# Substitutions in a minibinder against an Actinomycetes transcriptional regulator

The target was a transcriptional regulator family protein from Actinomycetes, or possibly one domain of it.

Target sequence: MHLEGRLADRDSWTADRCSVDRALSVIGTRTAMLVLREAAYGAHRFDEFARRVGVTDAVMAARLRQLTDDGLLRREPYREPGQRTRFEYHLTDMGRDVLPALLALMQWGDRYLTGEDGPPLRVTHMDCGAPVTAKVTCARGHEVPSDEISVRRSPRRVTPDATP

Starting binder sequence: SLLEQMSDGEFDRVITVAMAHKARINAKAAAGVPFTAQDREDIDFVILILEALVEDLKDYDPDIADKFRRERDQQRRYRQ

Backbone model:
Amino acid sequence: MHLEGRLADRDSWTADRCSVDRALSVIGTRTAMLVLREAAYGAHRFDEFARRVGVTDAVMAARLRQLTDDGLLRREPYREPGQRTRFEYHLTDMGRDVLPALLALMQWGDRYLTGEDGPPLRVTHMDCGAPVTAKVTCARGHEVPSDEISVRRSPRRVTPDATP
Amino acid sequence: SLLEQMSDGEFDRVITVAMAHKARINAKAAAGVPFTAQDREDIDFVILILEALVEDLKDYDPDIADKFRRERDQQRRYRQ
Repeated sequence: MHLEGRLADRDSWTADRCSVDRALSVIGTRTAMLVLREAAYGAHRFDEFARRVGVTDAVMAARLRQLTDDGLLRREPYREPGQRTRFEYHLTDMGRDVLPALLALMQWGDRYLTGEDGPPLRVTHMDCGAPVTAKVTCARGHEVPSDEISVRRSPRRVTPDATP
Repeated sequence: SLLEQMSDGEFDRVITVAMAHKARINAKAAAGVPFTAQDREDIDFVILILEALVEDLKDYDPDIADKFRRERDQQRRYRQ
């Protein structure tokens, strides 16, 4: 990555508005990311999440609430006849939009952290059967290596009263 | 509440420690082993955490909050 324009001198500015840091405040725990993984695998109920992720009920309750409050999950009432109302948790569009990042993490883990055992899972396109890979592309569809990425300060949004 | 002031990583670590203490205290009680001064401090910490979890979750998941309430009440009985 190449810092350009006003960002060229890294010591002249701070990254206190970094969107990576903001994302980590939401998904930056092991439990949060594993909940999103299990939701993508079809988990909806508290007991499925707690069992599959392998954390205490207290930690799971807190993560499910936090992800719901942050808008990555929605909580839906579920009622069986003669039973108390219970709740299911479902990915929102915001929650689903984390899944490409999760797949990129899995691909990285498969490459560097599995050793001789190799990748534990095969992830393929349902239609053609080819392996799914996470890649960085520009708006014109080019695959962009990291040494071809330019980073500049965003222009201010056009608002009538906005000032720095 | 105490729990609202923590980062999510701090929360997970604190809760994990509290639940480990709870399990150890319950095992001592079941074996009839007397509580030490340290055990009584750990019981007080577990009660504090369980109270915060009940308050945090009562409107989100009443069944889980009820479970924590029962566990808190058991720890309170160890203190009398």

All structures and binding outcomes here were predicted by a model, and none was measured.

## Mutant 1: Ile15Met + Tyr60Gln + Phe68Lys

These substitutions fell in the binder's first, second and third helices, respectively. The starting design had no reliable placement on the target, so the original contacts were unknown. The mutant underperformed it in silico and could not be placed either, leaving no structural explanation. The start remained the incumbent.

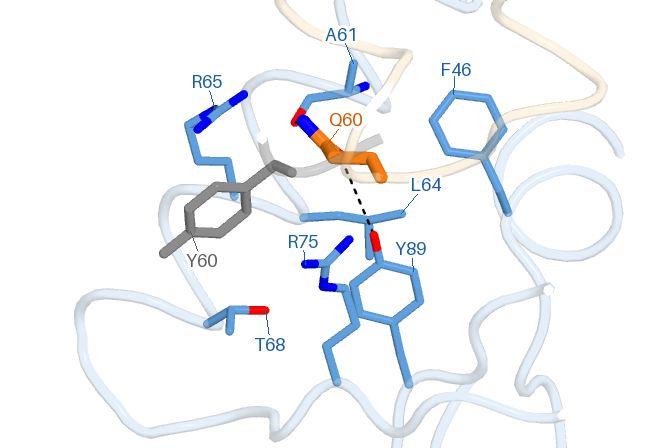
Binder Tyr60Gln, with the old side chain in gray, the new in orange, and target residues including Leu64, Arg65 and Tyr89 in blue. Only one of the repeated predictions is pictured each time, with dashes for its possible hydrogen bonds; the description keeps to bonds found in a majority of the models.

## Mutant 2: Asp8Pro + Tyr60Phe

Binder Asp8, early in helix 1, and Tyr60, at the end of helix 2, likewise had no assignable contacts. Replacing them was predicted to strengthen binding, and this mutant became the incumbent.

In the now well-defined complex, Phe60 nestled among target Leu64, Arg65, Thr68, Arg75 and Tyr89, with a backbone hydrogen bond to Arg75. Pro8 only grazed the target. Removing the hydroxyl may have suited the ring to this pocket, while proline may have steadied the start of its helix.

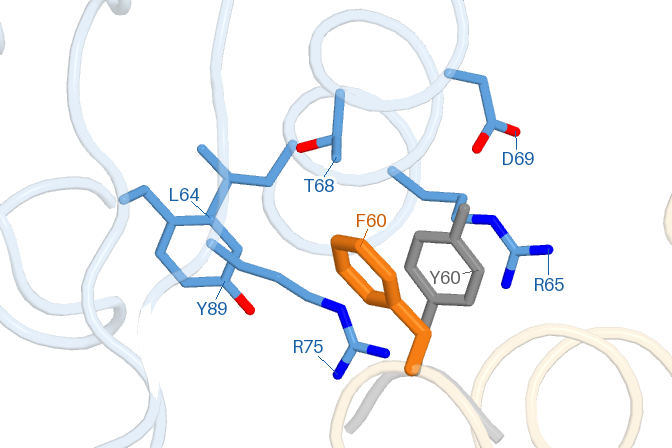
Binder Tyr60Phe among target Leu64, Arg65, Thr68, Asp69, Arg75 and Tyr89.

## Mutant 3: Leu2Ala + Glu55Arg + Ile64Leu

Binder Ile64, in helix 3, rested against target Phe46, while binder Leu2 (loop) and Glu55 (helix 2) made no lasting contact. Predicted binding was essentially unchanged, and the incumbent stayed. The new leucine still met target Phe46, and Ala2 and Arg55 remained off the interface, which probably explained why even a charge reversal was tolerated.

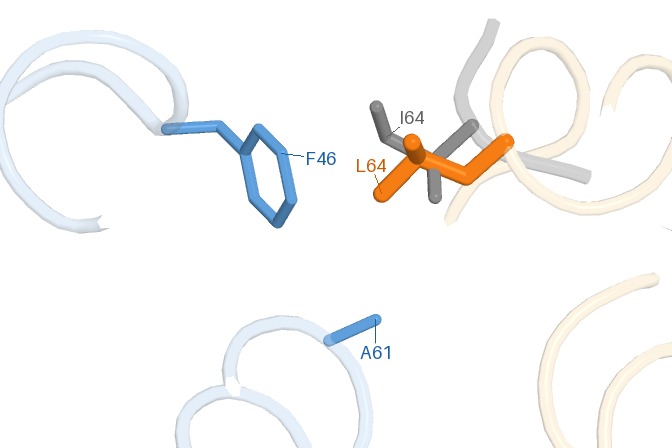
Binder Ile64Leu beside target Phe46 and Ala61.

## Mutant 4: Asp12Gln + Ile15His + Ile64Asp

Binder Asp12 formed a salt bridge with target Arg63, Ile15 covered target Ala58 and Val59, and Ile64 met target Phe46. The combination was computed to be strongly unfavorable, and no dependable binding mode remained. Losing a charge pair while making two nonpolar contacts polar was a plausible cause, though the effects could not be separated.

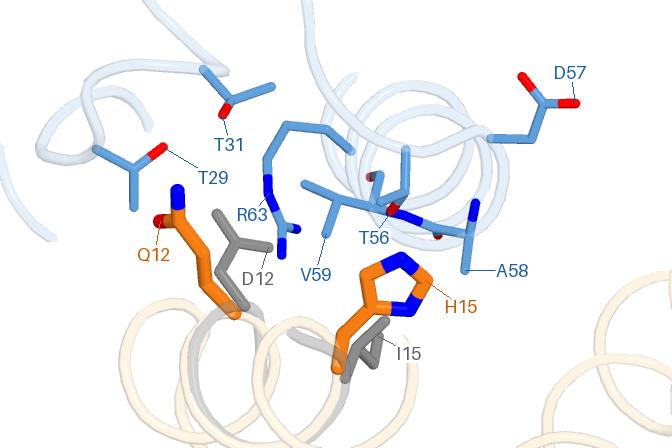
Binder Asp12Gln + Ile15His, overlaid on the incumbent's pose, near target Ala58, Val59 and Arg63.

## Mutant 5: Met19Lys + Leu53Val

Binder Met19, in helix 1, lay against target Thr56 and Ala58, and Leu53, in helix 2, brushed that same alanine. This mutant was expected to be a weaker binder than the incumbent. Its position on the target was uncertain, so contacts could not show whether the added charge or valine's poorer fit to a helix mattered.

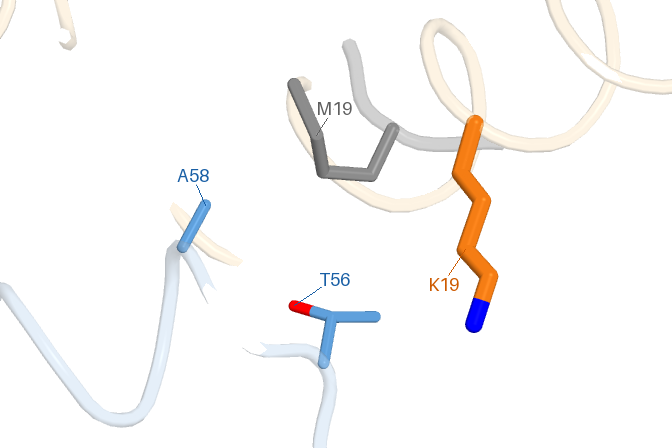
Binder Met19Lys next to target Thr56 and Ala58.

## Mutant 6: Phe60Glu + Asp63Glu + Asp66Arg

Binder Phe60 occupied the pocket between target Leu64 and Tyr89. In helix 3, Asp63 formed salt bridges with target Arg84 and Arg86, and Asp66 with target Arg84. The substitutions were predicted to destabilize the complex severely, and no trustworthy arrangement emerged. Glutamate probably made a poor replacement for the ring, and binder Arg66 may have repelled target Arg84.

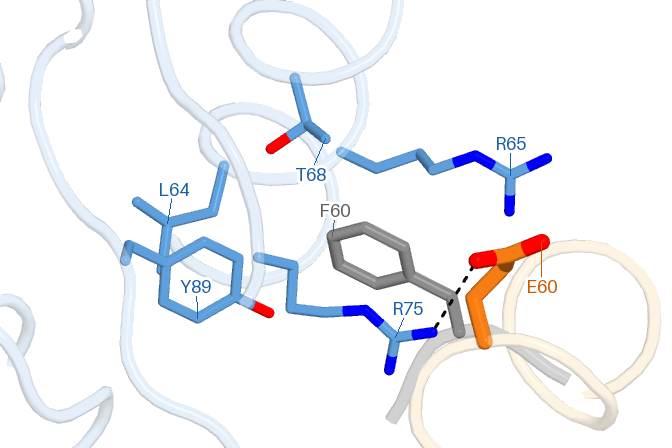
Binder Phe60Glu with target Leu64, Arg65, Thr68, Arg75 and Tyr89.

## Mutant 7: Leu53Val + Phe60Asp

Binder Leu53 made only glancing contact with target Ala58, whereas Phe60 was closely surrounded by its pocket. In silico, the pair underperformed the incumbent by a wide margin, and its contacts could not be defined. A short, charged aspartate presumably could not supply the ring's nonpolar surface, despite the nearby target arginines, although Leu53Val may have contributed.

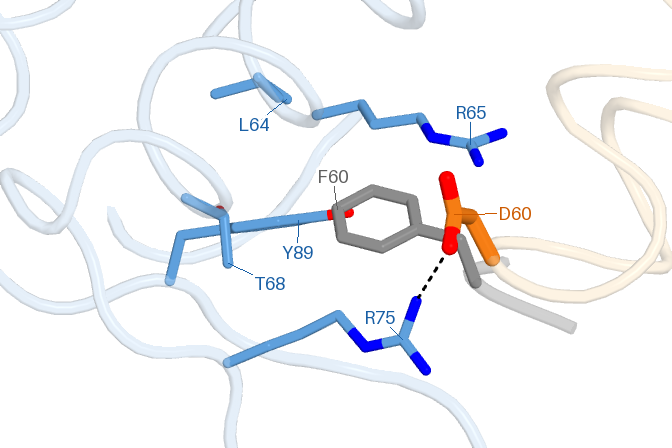
Binder Phe60Asp amid target Leu64, Arg65, Thr68, Arg75 and Tyr89.

## Mutant 8: Asp56Ser + Phe60Gly + Phe68Tyr

Binder Asp56, one turn before the pocket residue Phe60, had a backbone hydrogen bond to target Arg65. Binder Phe68 lay over target Asp57, Ala58 and Ala61. Changing all three was predicted to weaken binding.

Ser56 kept the bond, and Tyr68 gained one to the backbone of target Ala58, but Gly60 only skimmed target Arg75 and Phe87. Binder Ile15 and Met19 also lost touch with target Ala58. The vacated pocket probably outweighed the gains, which included contact between binder Pro62 and target Arg84.

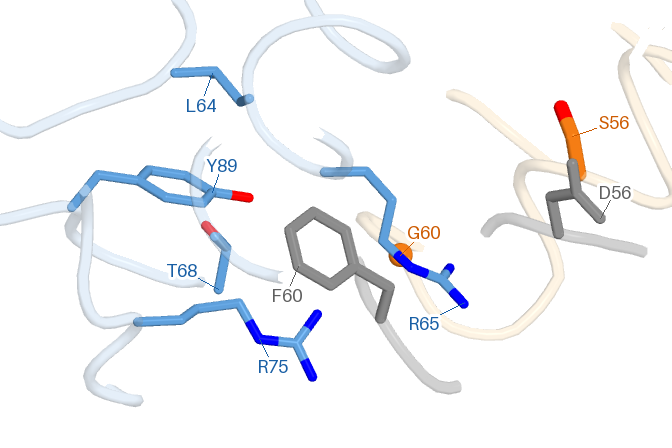
Binder Phe60Gly + Asp56Ser near target Leu64, Arg65, Arg75 and Tyr89.

## Mutant 9: Phe60Val + Lys67Gln

Binder Phe60 filled its pocket, and Lys67, in helix 3, formed a salt bridge with target Asp57. Their replacement was computed to be unfavorable.

The binder shifted, with Val60 reaching target Phe46, Arg75 and Tyr89 but no longer Leu64, Arg65 or Thr68. Gln67 found no stable partner. A new salt bridge from binder Asp56 to target Arg65 apparently did not offset the smaller anchor and the lost charge pair.

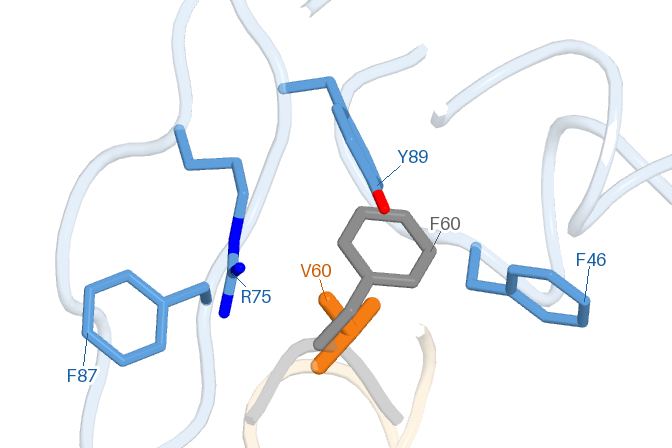
Binder Phe60Val, with the old binder overlaid on the new pose, near target Phe46, Arg75, Phe87 and Tyr89.

## Mutant 10: Phe60Val + Phe68Tyr

Two binder rings were exchanged: Phe60 in the pocket and Phe68 over target Asp57, Ala58 and Ala61. A weaker binder was expected from this pair, and its placement was unresolved. Both substitutions had appeared in earlier unfavorable combinations, so neither could be singled out, though valine probably underfilled the pocket.

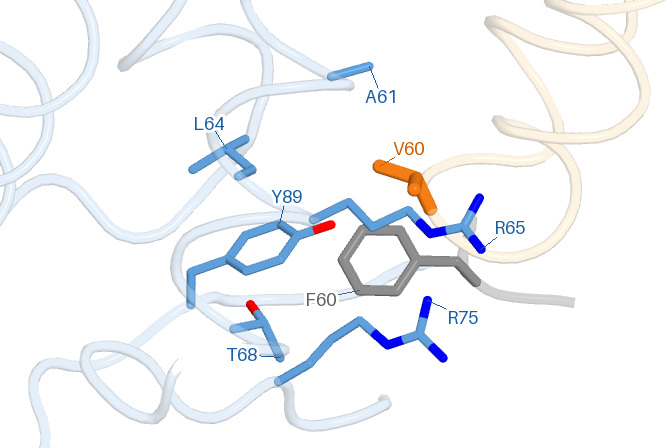
Binder Phe60Val with target residues including Ala61, Leu64, Arg65 and Tyr89.

## Mutant 11: Ile64His

Binder Ile64, which leaned on target Phe46, was changed alone. Histidine was predicted to stabilize the complex and joined Pro8 and Phe60 in the new incumbent.

His64 kept the contact with target Phe46. Elsewhere, binder Asp12 gained contact with target Val59, Asp61 lost a hydrogen bond to target Tyr89, and Phe68 left target Ala61. The flat imidazole may have paired better with the target's aromatic ring than isoleucine or leucine did, but the contacts alone did not explain the gain.

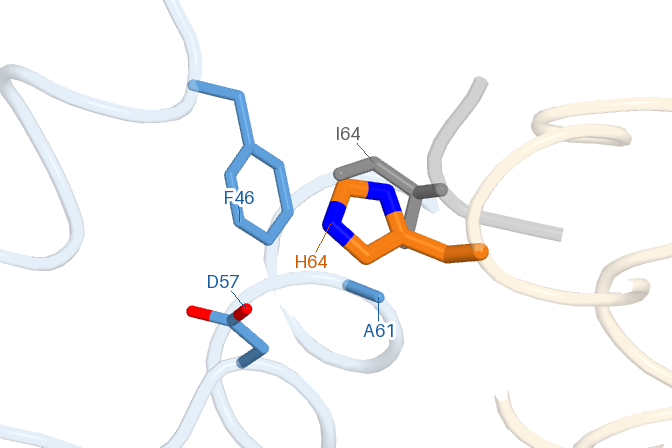
Binder Ile64His beside target Phe46, Asp57 and Ala61.

## Mutant 12: Phe60Trp

Binder Phe60 contacted target Leu64, Arg65, Thr68, Arg75 and Tyr89. With its ring enlarged, the mutant underperformed the incumbent in silico. Trp60 preserved the backbone hydrogen bond and most neighbors but lost target Leu64, suggesting that the bulkier indole could not seat as well.

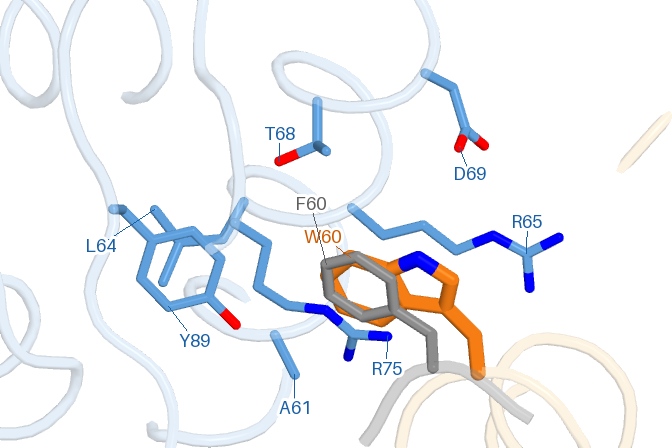
Binder Phe60Trp among target residues including Leu64, Arg65, Arg75 and Tyr89.

## Mutant 13: Asp12Tyr + Ile15Thr + Thr16Trp

These three residues of binder helix 1 all touched target Val59, Thr16 only lightly. Asp12 also formed the salt bridge with target Arg63, and Ile15 covered target Ala58. The set was predicted to weaken binding greatly.

Tyr12 hydrogen-bonded to target Thr31, Thr15 kept its predecessor's neighbors, and Trp16 reached target Val55 and Val59. However, the bridge to target Arg63 disappeared, and binder Phe60 lost target Leu64. The added bulk may have disturbed the fit, while threonine offered less nonpolar surface.

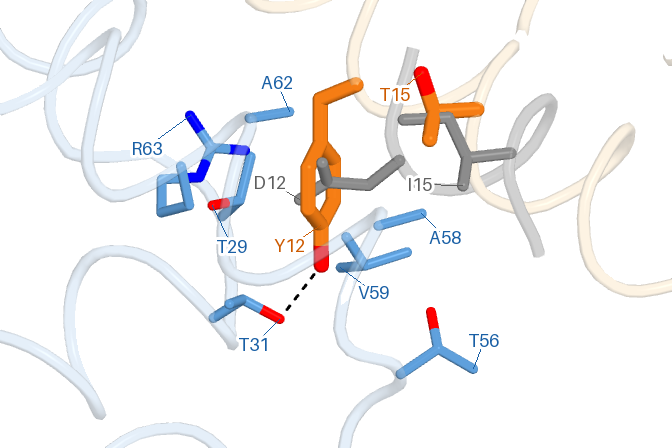
Binder Asp12Tyr + Ile15Thr near target Thr31, Ala58, Val59 and Arg63.

## Mutant 14: Val54Ile

Binder Val54, in helix 2, had no persistent contact with the target. The substitution was computed to be roughly neutral and was not carried forward. Ile54 did not engage the target either, consistent with a conservative change outside the interface.

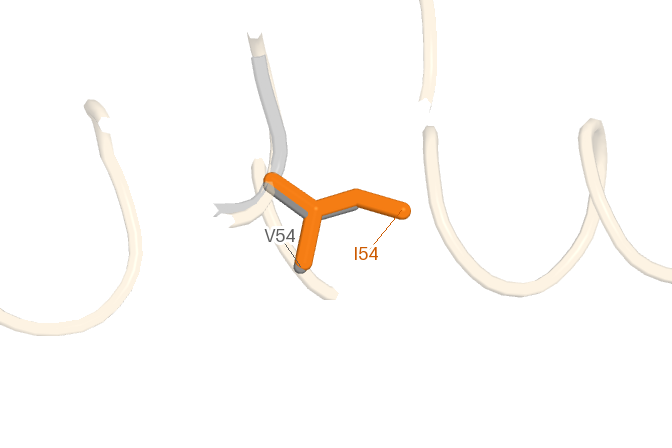
Binder Val54Ile, with no target residue close enough to be drawn.

## Mutant 15: Gly9Glu + Phe11Ser + Met19Glu

In binder helix 1, Gly9 grazed target Thr29, Phe11 brushed target Ala62 and Arg63, and Met19 rested on target Thr56 and Ala58. This mutant outperformed the incumbent in silico and replaced it.

Ser11 hydrogen-bonded to target Arg63, while Glu9 and Glu19 kept the old contacts. Binder Glu4 gained a salt bridge with target Arg65, and Pro8 settled against target Arg63 and Gln66. The small serine may have allowed a closer approach, and the added negative charge may have suited this arginine-rich surface, but no substitution was tested alone.

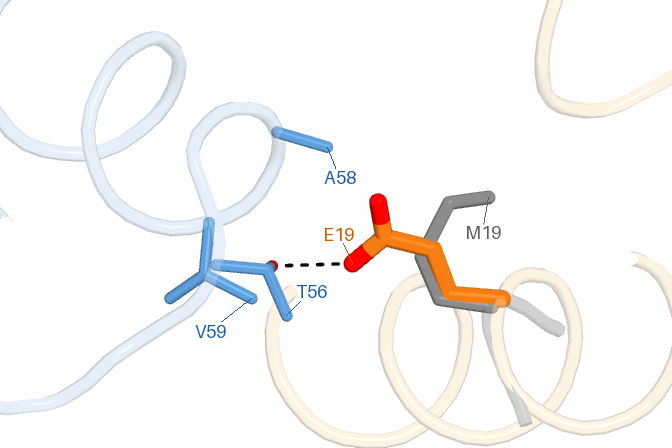
Binder Met19Glu next to target Thr56, Ala58 and Val59.

## Mutant 16: Phe60Tyr

Binder Phe60 still contacted target Leu64, Arg65, Thr68, Arg75 and Tyr89. Restoring the starting tyrosine was predicted to destabilize the complex.

Tyr60 gained a hydrogen bond to target Asp69 and kept the backbone bond, but lost close packing with target Leu64, Thr68, Arg75 and Tyr89. Satisfying the hydroxyl apparently drew the ring out of its seat, supporting a role for Tyr60Phe in mutant 2.

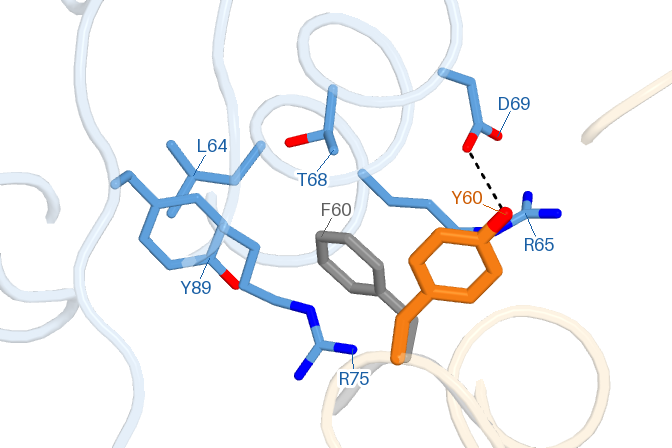
Binder Phe60Tyr with target Leu64, Arg65, Thr68, Asp69, Arg75 and Tyr89.

## Mutant 17: Pro8Trp + Asp12Glu + Asp61Ile

Binder Pro8 lay against target Arg63 and Gln66, and Asp12 bonded with target Thr31 and Arg63. Asp61, in a binder loop, lightly touched target Phe46, Arg75 and Tyr89. Together, the substitutions were computed to be unfavorable.

Trp8 added contact with target Leu67 and a backbone hydrogen bond to target Arg63, and Ile61 pressed against target Phe46. Glu12 kept its hydrogen bond but lost the salt bridge to target Arg63, and binder Asp56 lost its bridge to target Arg65. The charge pairs may have been worth more than the extra packing.

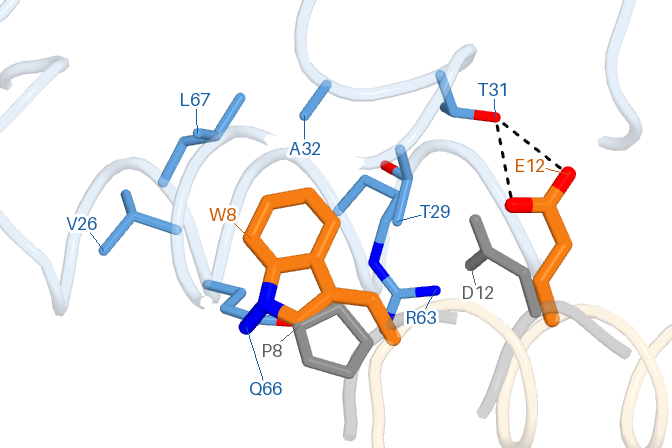
Binder Pro8Trp + Asp12Glu near target Thr31, Arg63, Gln66 and Leu67.

## Mutant 18: Leu57Ile + Phe60Glu + His64Asp

In binder helix 2, Leu57 touched target Ala61 and Arg65, and Phe60 held the pocket. His64 met target Phe46 and Asp57. The mutant was expected to be a much weaker binder.

It adopted a different pose, with Ile57 on target Val55 and Val59, Glu60 just reaching target Arg30, and Asp64 paired with target Arg63. Turning two aromatic residues into acids probably removed the support for the original orientation.

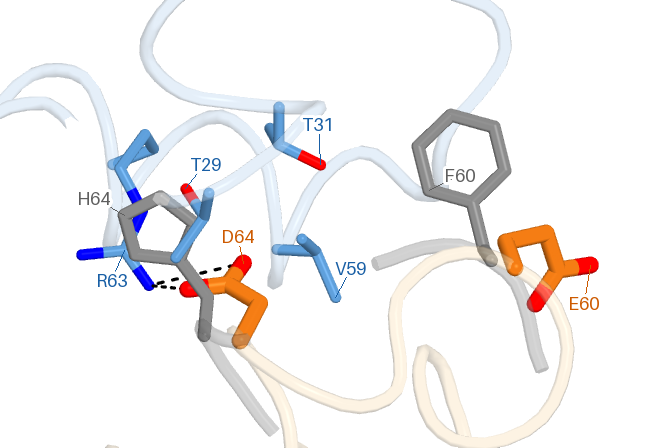
Binder Phe60Glu + His64Asp, with the old binder overlaid on the new pose, near target Thr29, Thr31, Val59 and Arg63.

## Asp8Pro + Gly9Glu + Phe11Ser + Met19Glu + Tyr60Phe + Ile64His

Mutant 15, which also carried the substitutions of mutants 2 and 11, ranked highest overall. It was expected to be a far stronger binder than the start, and its interface was modelled with confidence.

Final binder sequence: SLLEQMSPEESDRVITVAEAHKARINAKAAAGVPFTAQDREDIDFVILILEALVEDLKDFDPDHADKFRRERDQQRRYRQ

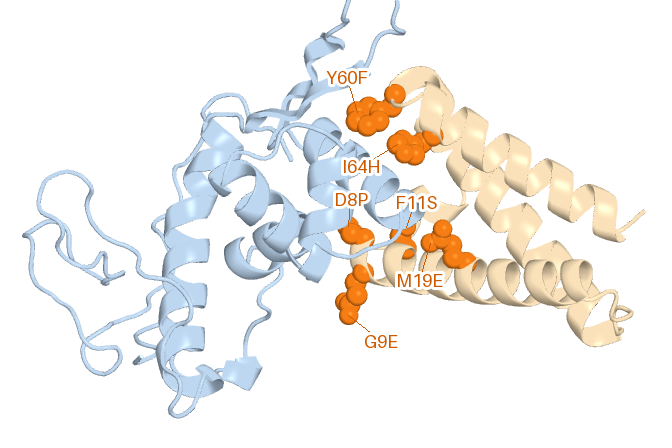
The whole final complex, with the target in pale blue, the binder in pale orange and side chains that differ from the start as orange spheres.

The predictions most clearly favored phenylalanine at binder position 60, in the pocket formed by target Leu64, Arg65, Thr68, Arg75 and Tyr89. Tyrosine and tryptophan each ranked lower as single substitutions, as did every combination with a smaller or acidic residue there. At binder position 64, facing target Phe46, histidine was preferred to isoleucine.

The favored design also kept binder Ile15, Leu57 and Phe68 nonpolar along the target helix bearing Ala58, Val59 and Ala61, with binder Pro8 and Glu19 adding contact along helix 1. Complementary polar groups completed the interface: Asp12 and Ser11 for target Arg63, Glu4 and Asp56 for target Arg65, Asp63 for target Arg84, and Lys67 for target Asp57. These preferences were less certain because they rested on modelled contacts and combined substitutions. Overall, the predictions favored avoiding acids at binder positions 60 and 64, polar replacements for Ile15, and extra bulk gained at the expense of salt bridges.